# Antibody Fv mutations against a bacterial immunity protein

The target was an immunity protein from Gammaproteobacteria. The site was a mostly helical surface, rich in aromatic side chains, with a few strand and loop residues alongside.

Target sequence: MANMKEVIQNETLEDVLTVFALTSDYKQLDRLYTYSNFDVISSGELFAKYNELFHKGILEDKNGTVVKGTNWVAPKFVTDKKYGF

Starting Fv: VH: EVQLLESGGGLVQPGGSLRLSCAASGFTFDSDDMSWVRQAPGKGLEWVSSILWPQNKIYYADSVKGRFTISRDNSKNTLYLQMNSLRAEDTAVYYCARLGLYFSDSPSDEEVWGQGTTVTVSS VL: QAVLTQPASLSASPGASASLTCTLRSGIDVGNHIIYWYQQKPGSPPQYLLRYATDLVKQQGSGVPSRFSGSKDASANAGILLISGLQSEDEADYYCMIGHKNKGVFGGGTKLTVL

A model of the two together, with the target as the first chain:
């Protein structure tokens, strides 16, 4: 239901990745940011933040599946149900 | 079948100009990253320029900036490289490629290279 | 100092493995880059092999055998192309590339000889 372009434009990169890396692979996330905020792609920021979230224990790789890590915390837009999810 | 075909190479004197063309077939041209890469005789690959989908951001190598202009005509499925103020060090085979600079999520993830067209800059 | 450094040549026997390195200049962290690999045979244009950043962020080129794989050696600040089960047709020049500061940067290439 949510318009991903709207979420990407209104929320921080970290908060977007914290939620949507659980359901979208890196290629899908790259495509979304390419459409919506190319500076994130051309600066290398998308890839850097994606890896940072694994390093911080926010995300975890379980046999090729990205899951919530031990330091995962729902971003405010999720707890506020800002986009109806 | 995806194909890229370069043309427009030739012999030119220093200070001269050439326009290279790259005809594309078998894909939606305006939805992919396109690049020029060159290779001097007996040397390695050198990236020259890219035009990136979807915002048509254009980038050049420092060695050609201000002298070369990349462009594309989506109605003709053709990529161009206008080369001005040519120098001997621009002598190379010029490849057209469906190639991006990032982990691109363009509809066509398959990189494709043309056969190349030869530019010789010599008096 | 070159942005990417590759050894000029490498030799290996048929059936063995070859490990081709692509070392990034000091100050450019391999951990922050996607490493692209290309094969070029004499008289032919380059062919895309694969790209590798992490095990979650990688892509094999269409039709490229699984015996070609990418990895990184963080302690050496290098991308690695591994070719296992070497065959005579693997004899070629191999290039790495990165996108860096909105520019493409190729390594100098490695000539692989299979003998």
């Amino acid at each position: 239901m949510a318009n991903m372009k709207e979420v990407i434009q209104n929320e921080t990169l970290e908060d977007v990745l914290t939620v949507f890396a659980l359901t979208s692979d890196y290629k899908q996330l790259d495509r979304l940011y390419t459409y919506s905020n190319f500076d994130v792609i051309s600066s290398g920021e998308l890839f850097a933040k994606y890896n940072e979230l694994f390093h911080k224990g926010i995300l975890e790789d379980k046999n090729g599946t990205v899951v919530k890590g031990t330091n995962w915390v729902a971003p405010k837009f999720v707890t506020d149900k800002k986009y109806g999810f | 079948e995806v194909q890229l075909l370069e043309s427009g190479g030739g012999l030119v004197q220093p200070g001269g100009s050439l326009r290279l063309s790259c005809a594309a077939s078998g894909f939606t041209f305006d939805s992919d990253d396109m690049s020029w890469v060159r290779q001097a005789p007996g040397k390695g690959l050198e990236w020259v320029s890219s035009i990136l989908w979807p915002q048509n951001k254009i980038y050049y190598a420092d060695s050609v900036k201000g002298r070369f202009t990349i462009s594309r005509d989506n109605s003709k499925n053709t990529l161009y490289l206008q080369m001005n103020s040519l120098r001997a060090e621009d002598t190379a085979v010029y490849y057209c490629a469906r190639l991006g600079l990032y982990f691109s999520d363009s509809p066509s993830d398959e990189e494709v290279w043309g056969q190349g067209t030869t530019v010789t800059v010599s008096s | 100092q070159a942005v990417l450094t590759q050894p000029a040549s490498l030799s290996a026997s048929p059936g063995a493995s070859a490990s081709l390195t692509c070392t990034l200049r000091s100050g450019i962290d391999v951990g922050n880059h996607i490493i692209y690999w290309y094969q070029q045979k004499p008289g032919s244009p380059p062919q895309y092999l694969l790209r590798y950043a992490t095990d979650l962020v990688k892509q094999q080129g269409s039709g490229v055998p699984s015996r070609f794989s990418g990895s990184k050696d963080a302690s050496a600040n290098a991308g690695i192309l591994l070719i296992s089960g070497l065959q005579s047709e693997d004899e070629a020049d191999y290039y790495c590339m990165i996108g860096h500061k909105n520019k493409g940067v190729f390594g100098g290439g490695t000539k692989l000889t299979v003998l």

All structures and binding effects here were computed, and experiments might show something different. Binder residues carry H: (heavy chain) or L: (light chain), and unprefixed residues belong to the target. Numbering is sequential along each chain.

## The aromatic surface around Tyr26 and Phe47

Trial 1 introduced H:p.Phe103His in CDR-H3, where the phenylalanine lay against Tyr26 and Lys27. The prediction was essentially unchanged, so the starting Fv remained the working design. The histidine met Phe38 and Ile41 instead, and contacts gained and lost elsewhere may have balanced out.

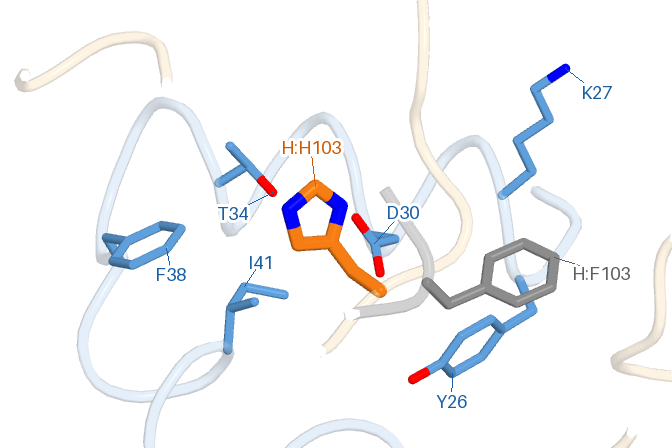
H:p.Phe103His with Tyr26, Lys27, Phe38 and Ile41, showing the old side chain in gray, the new one in orange and target residues in blue. Here and below, any dashes link polar atoms that lie close in one sampled model; the text counts only contacts that most of the models share.

Trial 2, L:p.Ala53Gly, removed a CDR-L2 methyl group that rested on Phe47. The variant came out far ahead in the prediction and became the working design. Glycine only grazed Phe47, but L:Ile34 now packed against that ring, and H:Pro54 reached Tyr35. The extra room or backbone freedom probably let neighbouring residues settle onto the target.

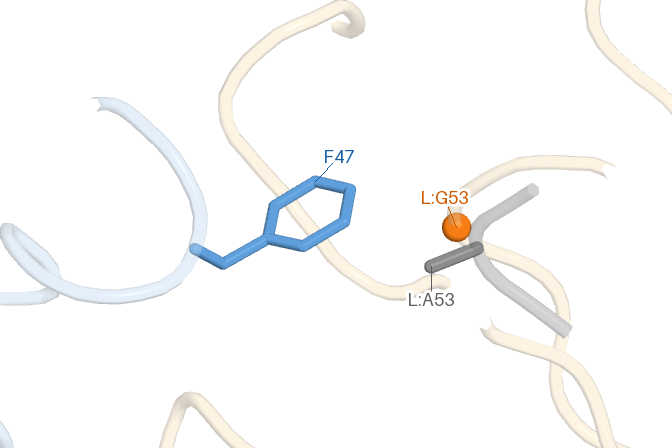
L:p.Ala53Gly beside Phe47.

In trial 3, L:p.Val57Ile enlarged a CDR-L2 valine nestled among Tyr26, Phe47 and Tyr50. The predicted effect was negative, and valine stayed. Isoleucine touched the same rings, suggesting that its extra carbon crowded a space already filled.

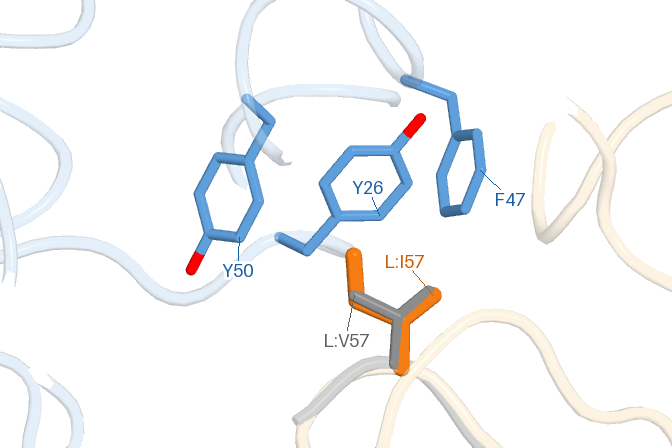
L:p.Val57Ile among Tyr26, Phe47 and Tyr50.

Trial 4, L:p.Asn32Val + L:p.Thr54Ile, replaced polar residues that contacted Ala48 and Phe47, respectively. The pair finished about level in silico and was not kept. Valine held the Ala48 contact, isoleucine extended from Phe47 to Tyr50 and Asn51, and H:Gln55 met Phe38. The broader contact brought no evident benefit.

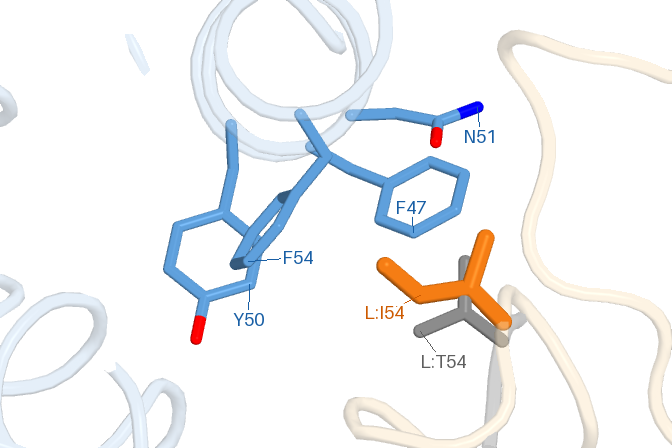
L:p.Thr54Ile with Phe47, Tyr50, Asn51 and Phe54.

Trial 5 made L:p.Val57Trp at the valine between Tyr26, Phe47 and Tyr50. This variant was predicted to bind far more weakly and was dropped. It could not be placed reliably on the target, so its contacts were unknown. Together with the isoleucine result, this suggested a size limit that the bulky indole greatly exceeded.

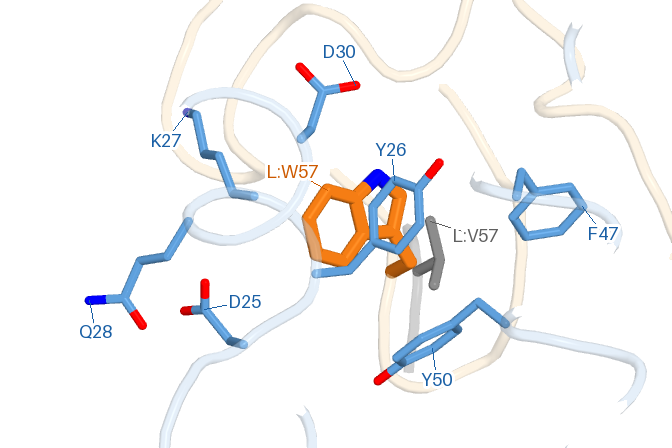
L:p.Val57Trp laid onto the earlier design's pose, near Tyr26, Lys27, Phe47 and Tyr50.

## The Phe54 and Asp61 patch, and other loop contacts

Trial 6 combined L:p.Leu56Tyr + L:p.Asn102Phe. The CDR-L2 leucine lay across Phe54, Asp61 and Gly64, while the CDR-L3 asparagine hydrogen-bonded to Ser42. The pair underperformed badly in silico and was discarded. No dependable pose emerged. Added ring bulk or the loss of the hydrogen-bonding amide could have been responsible.

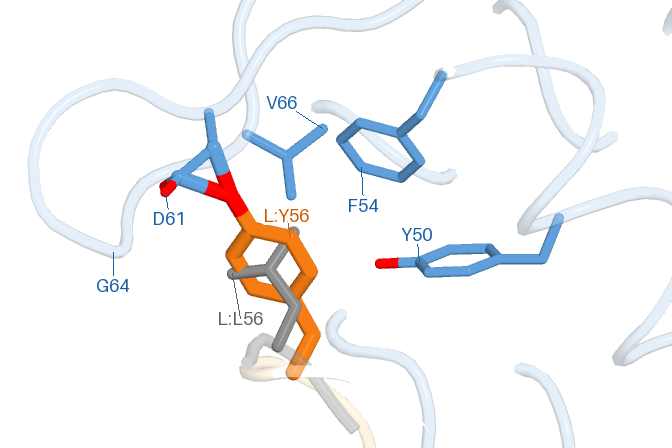
L:p.Leu56Tyr with Phe54, Asp61, Gly64 and Val66.

Trial 7, L:p.Leu56Arg + L:p.Asn102Glu, put charges at those same positions, on the Phe54 patch and at Ser42. The variant came out behind in the prediction and was set aside. Arginine formed a salt bridge with Asp61 and touched Tyr50 and Phe54, while glutamate stayed against Ser42 without the hydrogen bond. The new ion pair may not have repaid that loss and the cost of partly burying charges.

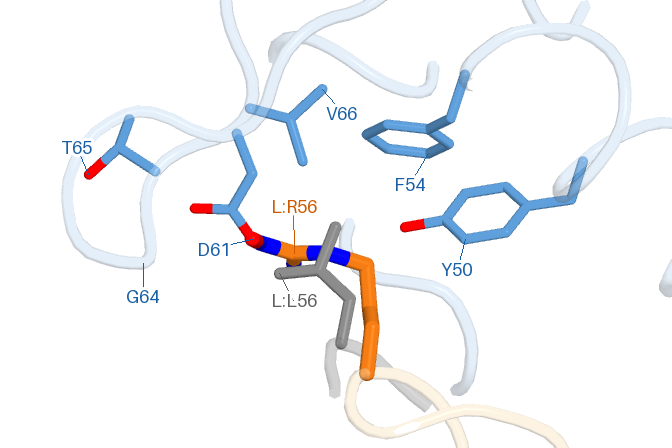
L:p.Leu56Arg with Tyr50, Phe54 and Asp61.

Trial 8 was H:p.Trp53Glu + L:p.Leu56Ser. In the working design, the CDR-H2 tryptophan only brushed Arg31 and Thr34, and the leucine covered Phe54, Asp61 and Gly64. The predicted effect was strongly negative, and neither mutation was kept. The modelled complex was too uncertain to read. Both mutations removed hydrophobic surface, a plausible cause, but their shares could not be separated.

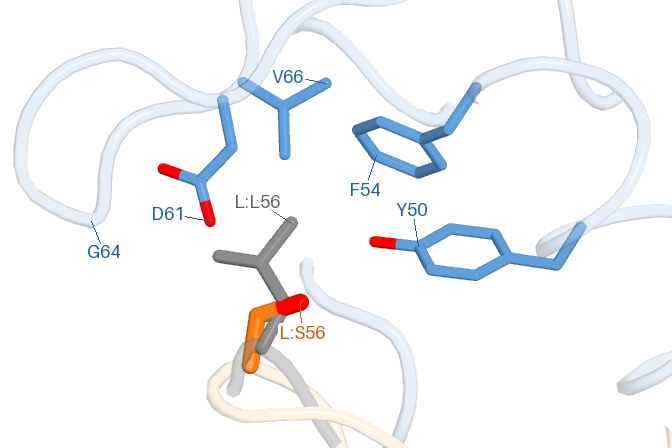
L:p.Leu56Ser with Phe54, Asp61, Gly64 and Val66.

Trial 9, L:p.Gly53Lys, placed a long, charged side chain where glycine skimmed Phe47. Binding was predicted to be weaker, so glycine remained. The Fv adopted a different pose, with lysine contacting Ser43 and Gly44, hydrogen-bonding to the Ser43 backbone and forming a salt bridge with Glu45. Since alanine had also trailed glycine, a side chain here seemed to hinder the preferred fit.

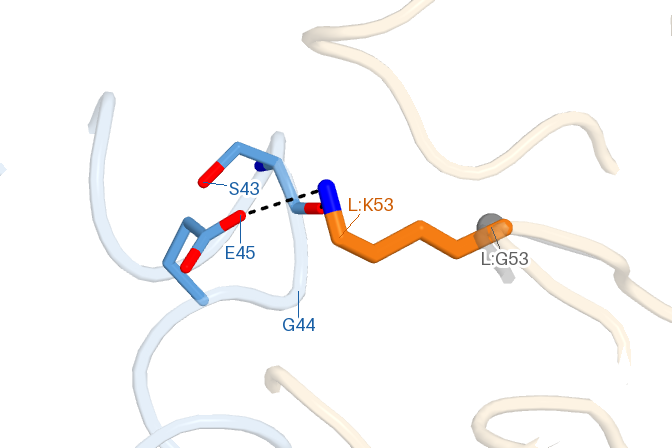
L:p.Gly53Lys with Ser43, Gly44 and Glu45, the old binder laid onto the new pose.

## Heavy-chain contacts from Asp30 to Gly44

Trial 10, H:p.Phe103Tyr, added a hydroxyl to a ring that by then sat against Gly44. The predicted effect was neutral, and phenylalanine was retained. Tyrosine made only glancing contact with Tyr26 and Asp30, while H:Gln55 picked up Phe38. As with histidine, the ring changed partners at little cost, which suggested that it had no single snug pocket.

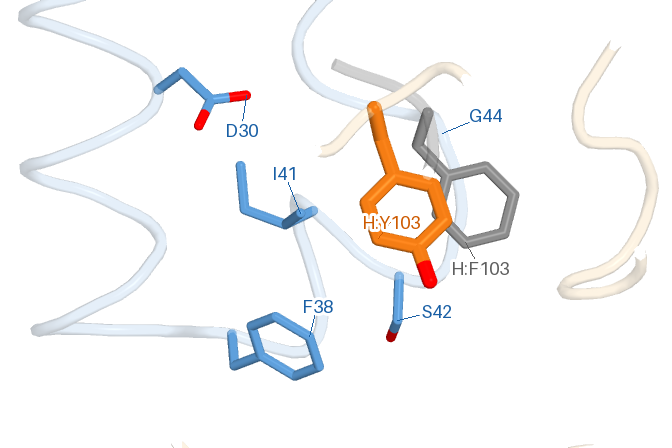
H:p.Phe103Tyr with Asp30, Phe38, Ile41, Ser42 and Gly44.

In trial 11, H:p.Tyr59Phe took the hydroxyl off a CDR-H2 residue at the fringe of Phe38 and Ser42. The variant roughly tied in the prediction and was not adopted. Phenylalanine kept only a faint contact with Ser42, so the hydroxyl had probably contributed little.

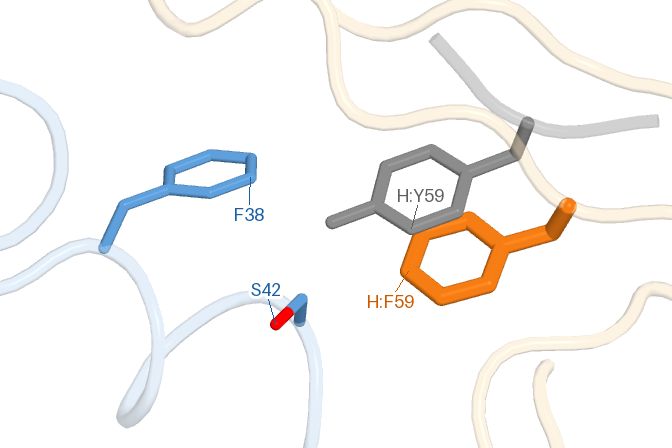
H:p.Tyr59Phe near Phe38 and Ser42.

Trial 12, H:p.Ser104Asn, changed a CDR-H3 serine that hydrogen-bonded to Asp30. Predicted binding held steady, and serine stayed. Asparagine bonded to Thr34 instead, apparently exchanging one polar contact for another of similar worth.

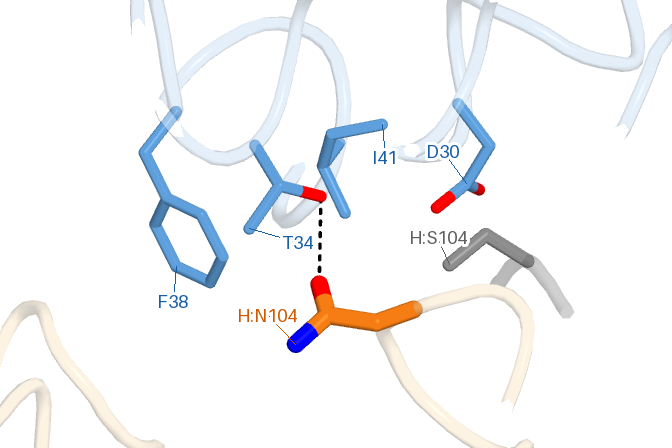
H:p.Ser104Asn with Asp30, Thr34, Phe38 and Ile41, the old binder laid onto the new pose.

## Light-chain loops around Phe47

Trial 13 paired L:p.Leu56Arg + L:p.Val57Ile, at the leucine on Phe54, Asp61 and Gly64 and the valine in the aromatic cluster. It underperformed in silico, leaving the working design unchanged. Arginine bridged to Asp61, hydrogen-bonded to the Gly64 backbone and touched Tyr50 and Val66, but left Phe54. Isoleucine kept the valine's partners. Because isoleucine had been unfavorable alone, the result showed only that arginine did not rescue it.

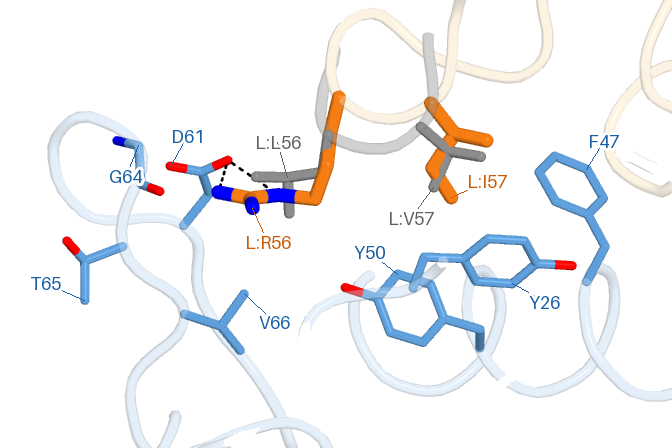
L:p.Leu56Arg + L:p.Val57Ile with Tyr26, Phe47, Tyr50, Asp61, Gly64 and Val66.

Trial 14, L:p.Asn32Ile + L:p.His33Tyr, altered CDR-L1, where asparagine rested on Ala48 and histidine just reached Phe47. The pair fell behind in the prediction and was dropped. Isoleucine only skimmed Phe47 and Ala48, and tyrosine's contact with Phe47 stayed marginal. Looser packing at Ala48 may have contributed, though neither mutation was tested alone.

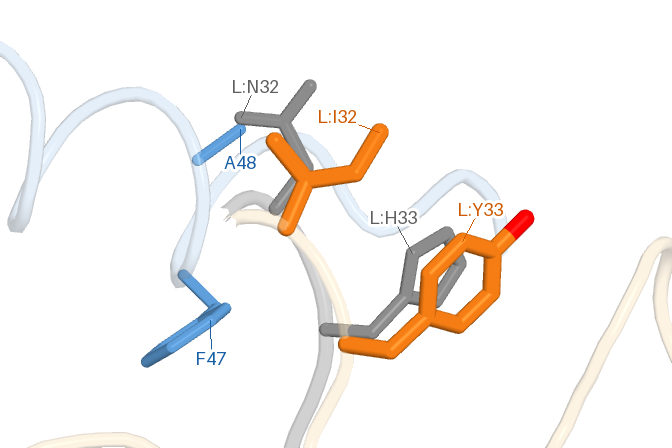
L:p.Asn32Ile + L:p.His33Tyr beside Phe47 and Ala48.

Trial 15 introduced L:p.Gly99His at a CDR-L3 position with no consistent target contact. The variant was predicted to bind more tightly and became the working design. Histidine had no consistent contact either, but the heavy chain's contacts shifted. H:Pro54 moved from Tyr35 to Phe38, H:Tyr102 gained Thr34, and H:Phe103 made a backbone hydrogen bond to Asp30. Meanwhile, H:Lys57 left Phe38 and H:Ser104 lost its bond to Asp30. The benefit was presumably indirect, perhaps through packing between the antibody's loops.

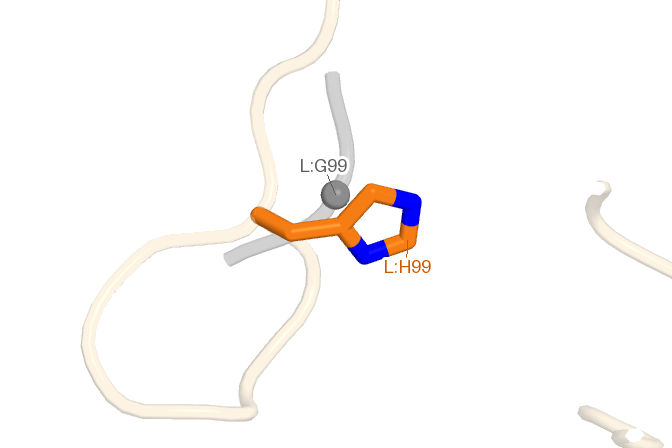
L:p.Gly99His, with no target residue close enough to be drawn.

## The Phe38 and Phe47 faces

Trial 16 combined H:p.Leu52Phe + H:p.Leu101Val. The CDR-H2 leucine scarcely reached Phe38 and Ser42, and the CDR-H3 leucine lay on Ser42. The predicted effect was positive, and both mutations entered the working design. Phenylalanine packed against Phe38 and Ser42, while valine settled on Phe38 and Ile41. Together they probably enclosed Phe38 more fully, but neither could be credited separately.

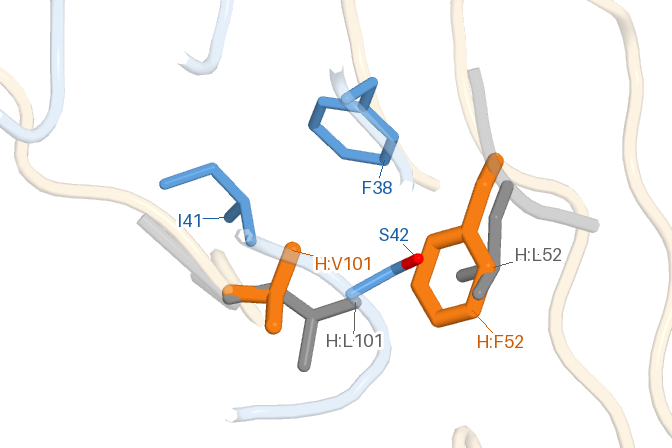
H:p.Leu52Phe + H:p.Leu101Val with Phe38, Ile41 and Ser42.

Trial 17, L:p.His33Lys + L:p.Val57Ile, changed the histidine at the edge of Phe47 and the valine among Tyr26, Phe47 and Tyr50. The variant came out far behind in the prediction and was rejected. Lysine only brushed Ser43 and Phe47, and isoleucine kept the same rings. However, L:Leu56 lost Phe54 and Gly64, and H:Pro54 lost Phe38. These losses seemed to outweigh a new H:Tyr59 hydrogen bond to Asp39 and new L:Asn102 packing on Ser43. Crowding by isoleucine may have recurred, while lysine's part was unresolved.

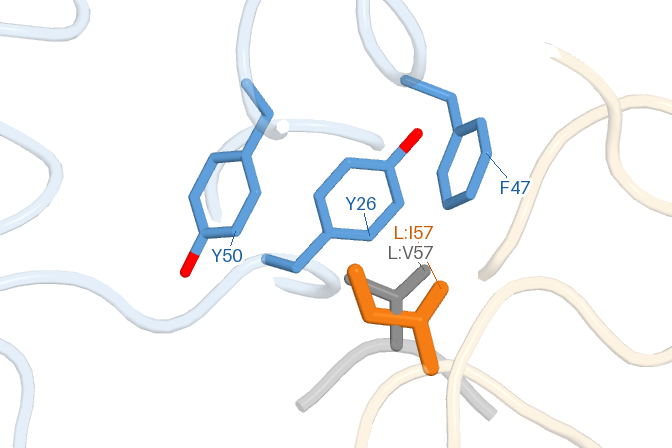
L:p.Val57Ile with Tyr26, Phe47 and Tyr50.

## The whole interface

The best design came from trial 16 and carried H:p.Leu52Phe + H:p.Leu101Val + L:p.Ala53Gly + L:p.Gly99His. It far outperformed the starting Fv in silico, and its interface was modelled with confidence.

Final Fv: VH: EVQLLESGGGLVQPGGSLRLSCAASGFTFDSDDMSWVRQAPGKGLEWVSSIFWPQNKIYYADSVKGRFTISRDNSKNTLYLQMNSLRAEDTAVYYCARLGVYFSDSPSDEEVWGQGTTVTVSS VL: QAVLTQPASLSASPGASASLTCTLRSGIDVGNHIIYWYQQKPGSPPQYLLRYGTDLVKQQGSGVPSRFSGSKDASANAGILLISGLQSEDEADYYCMIHHKNKGVFGGGTKLTVL

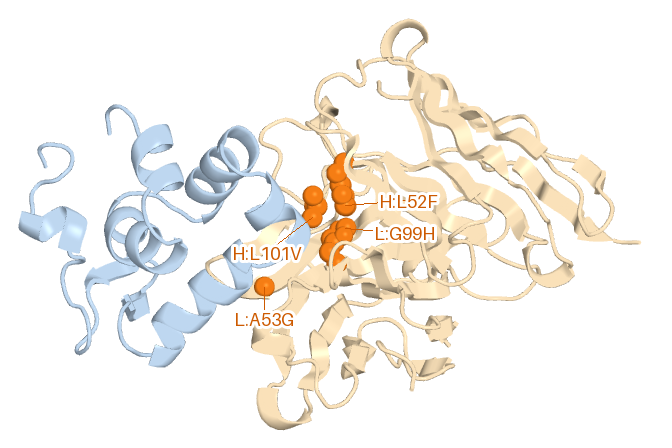
The final complex, with the target in pale blue, the binder in pale orange and side chains that differ from the start as orange spheres.

The predictions favored closely fitted hydrophobic packing on two aromatic patches. Around Phe47, they preferred a compact valine at L:57 and glycine at L:53, with L:Ile34 and L:Thr54 also against the ring. Around Phe38, they preferred an aromatic residue at H:52 paired with a small branched one at H:101. Histidine at L:99 helped without steady target contact. Leucine at L:56, on Phe54, and asparagine at L:102, bonded to Ser42, looked worth keeping, although both were changed only in combinations. H:59, H:103 and H:104 tolerated similar side chains without gain.

The predictions argued against enlarging L:Val57, giving L:53 a side chain, or counting on a new salt bridge to make up for a disturbed fit.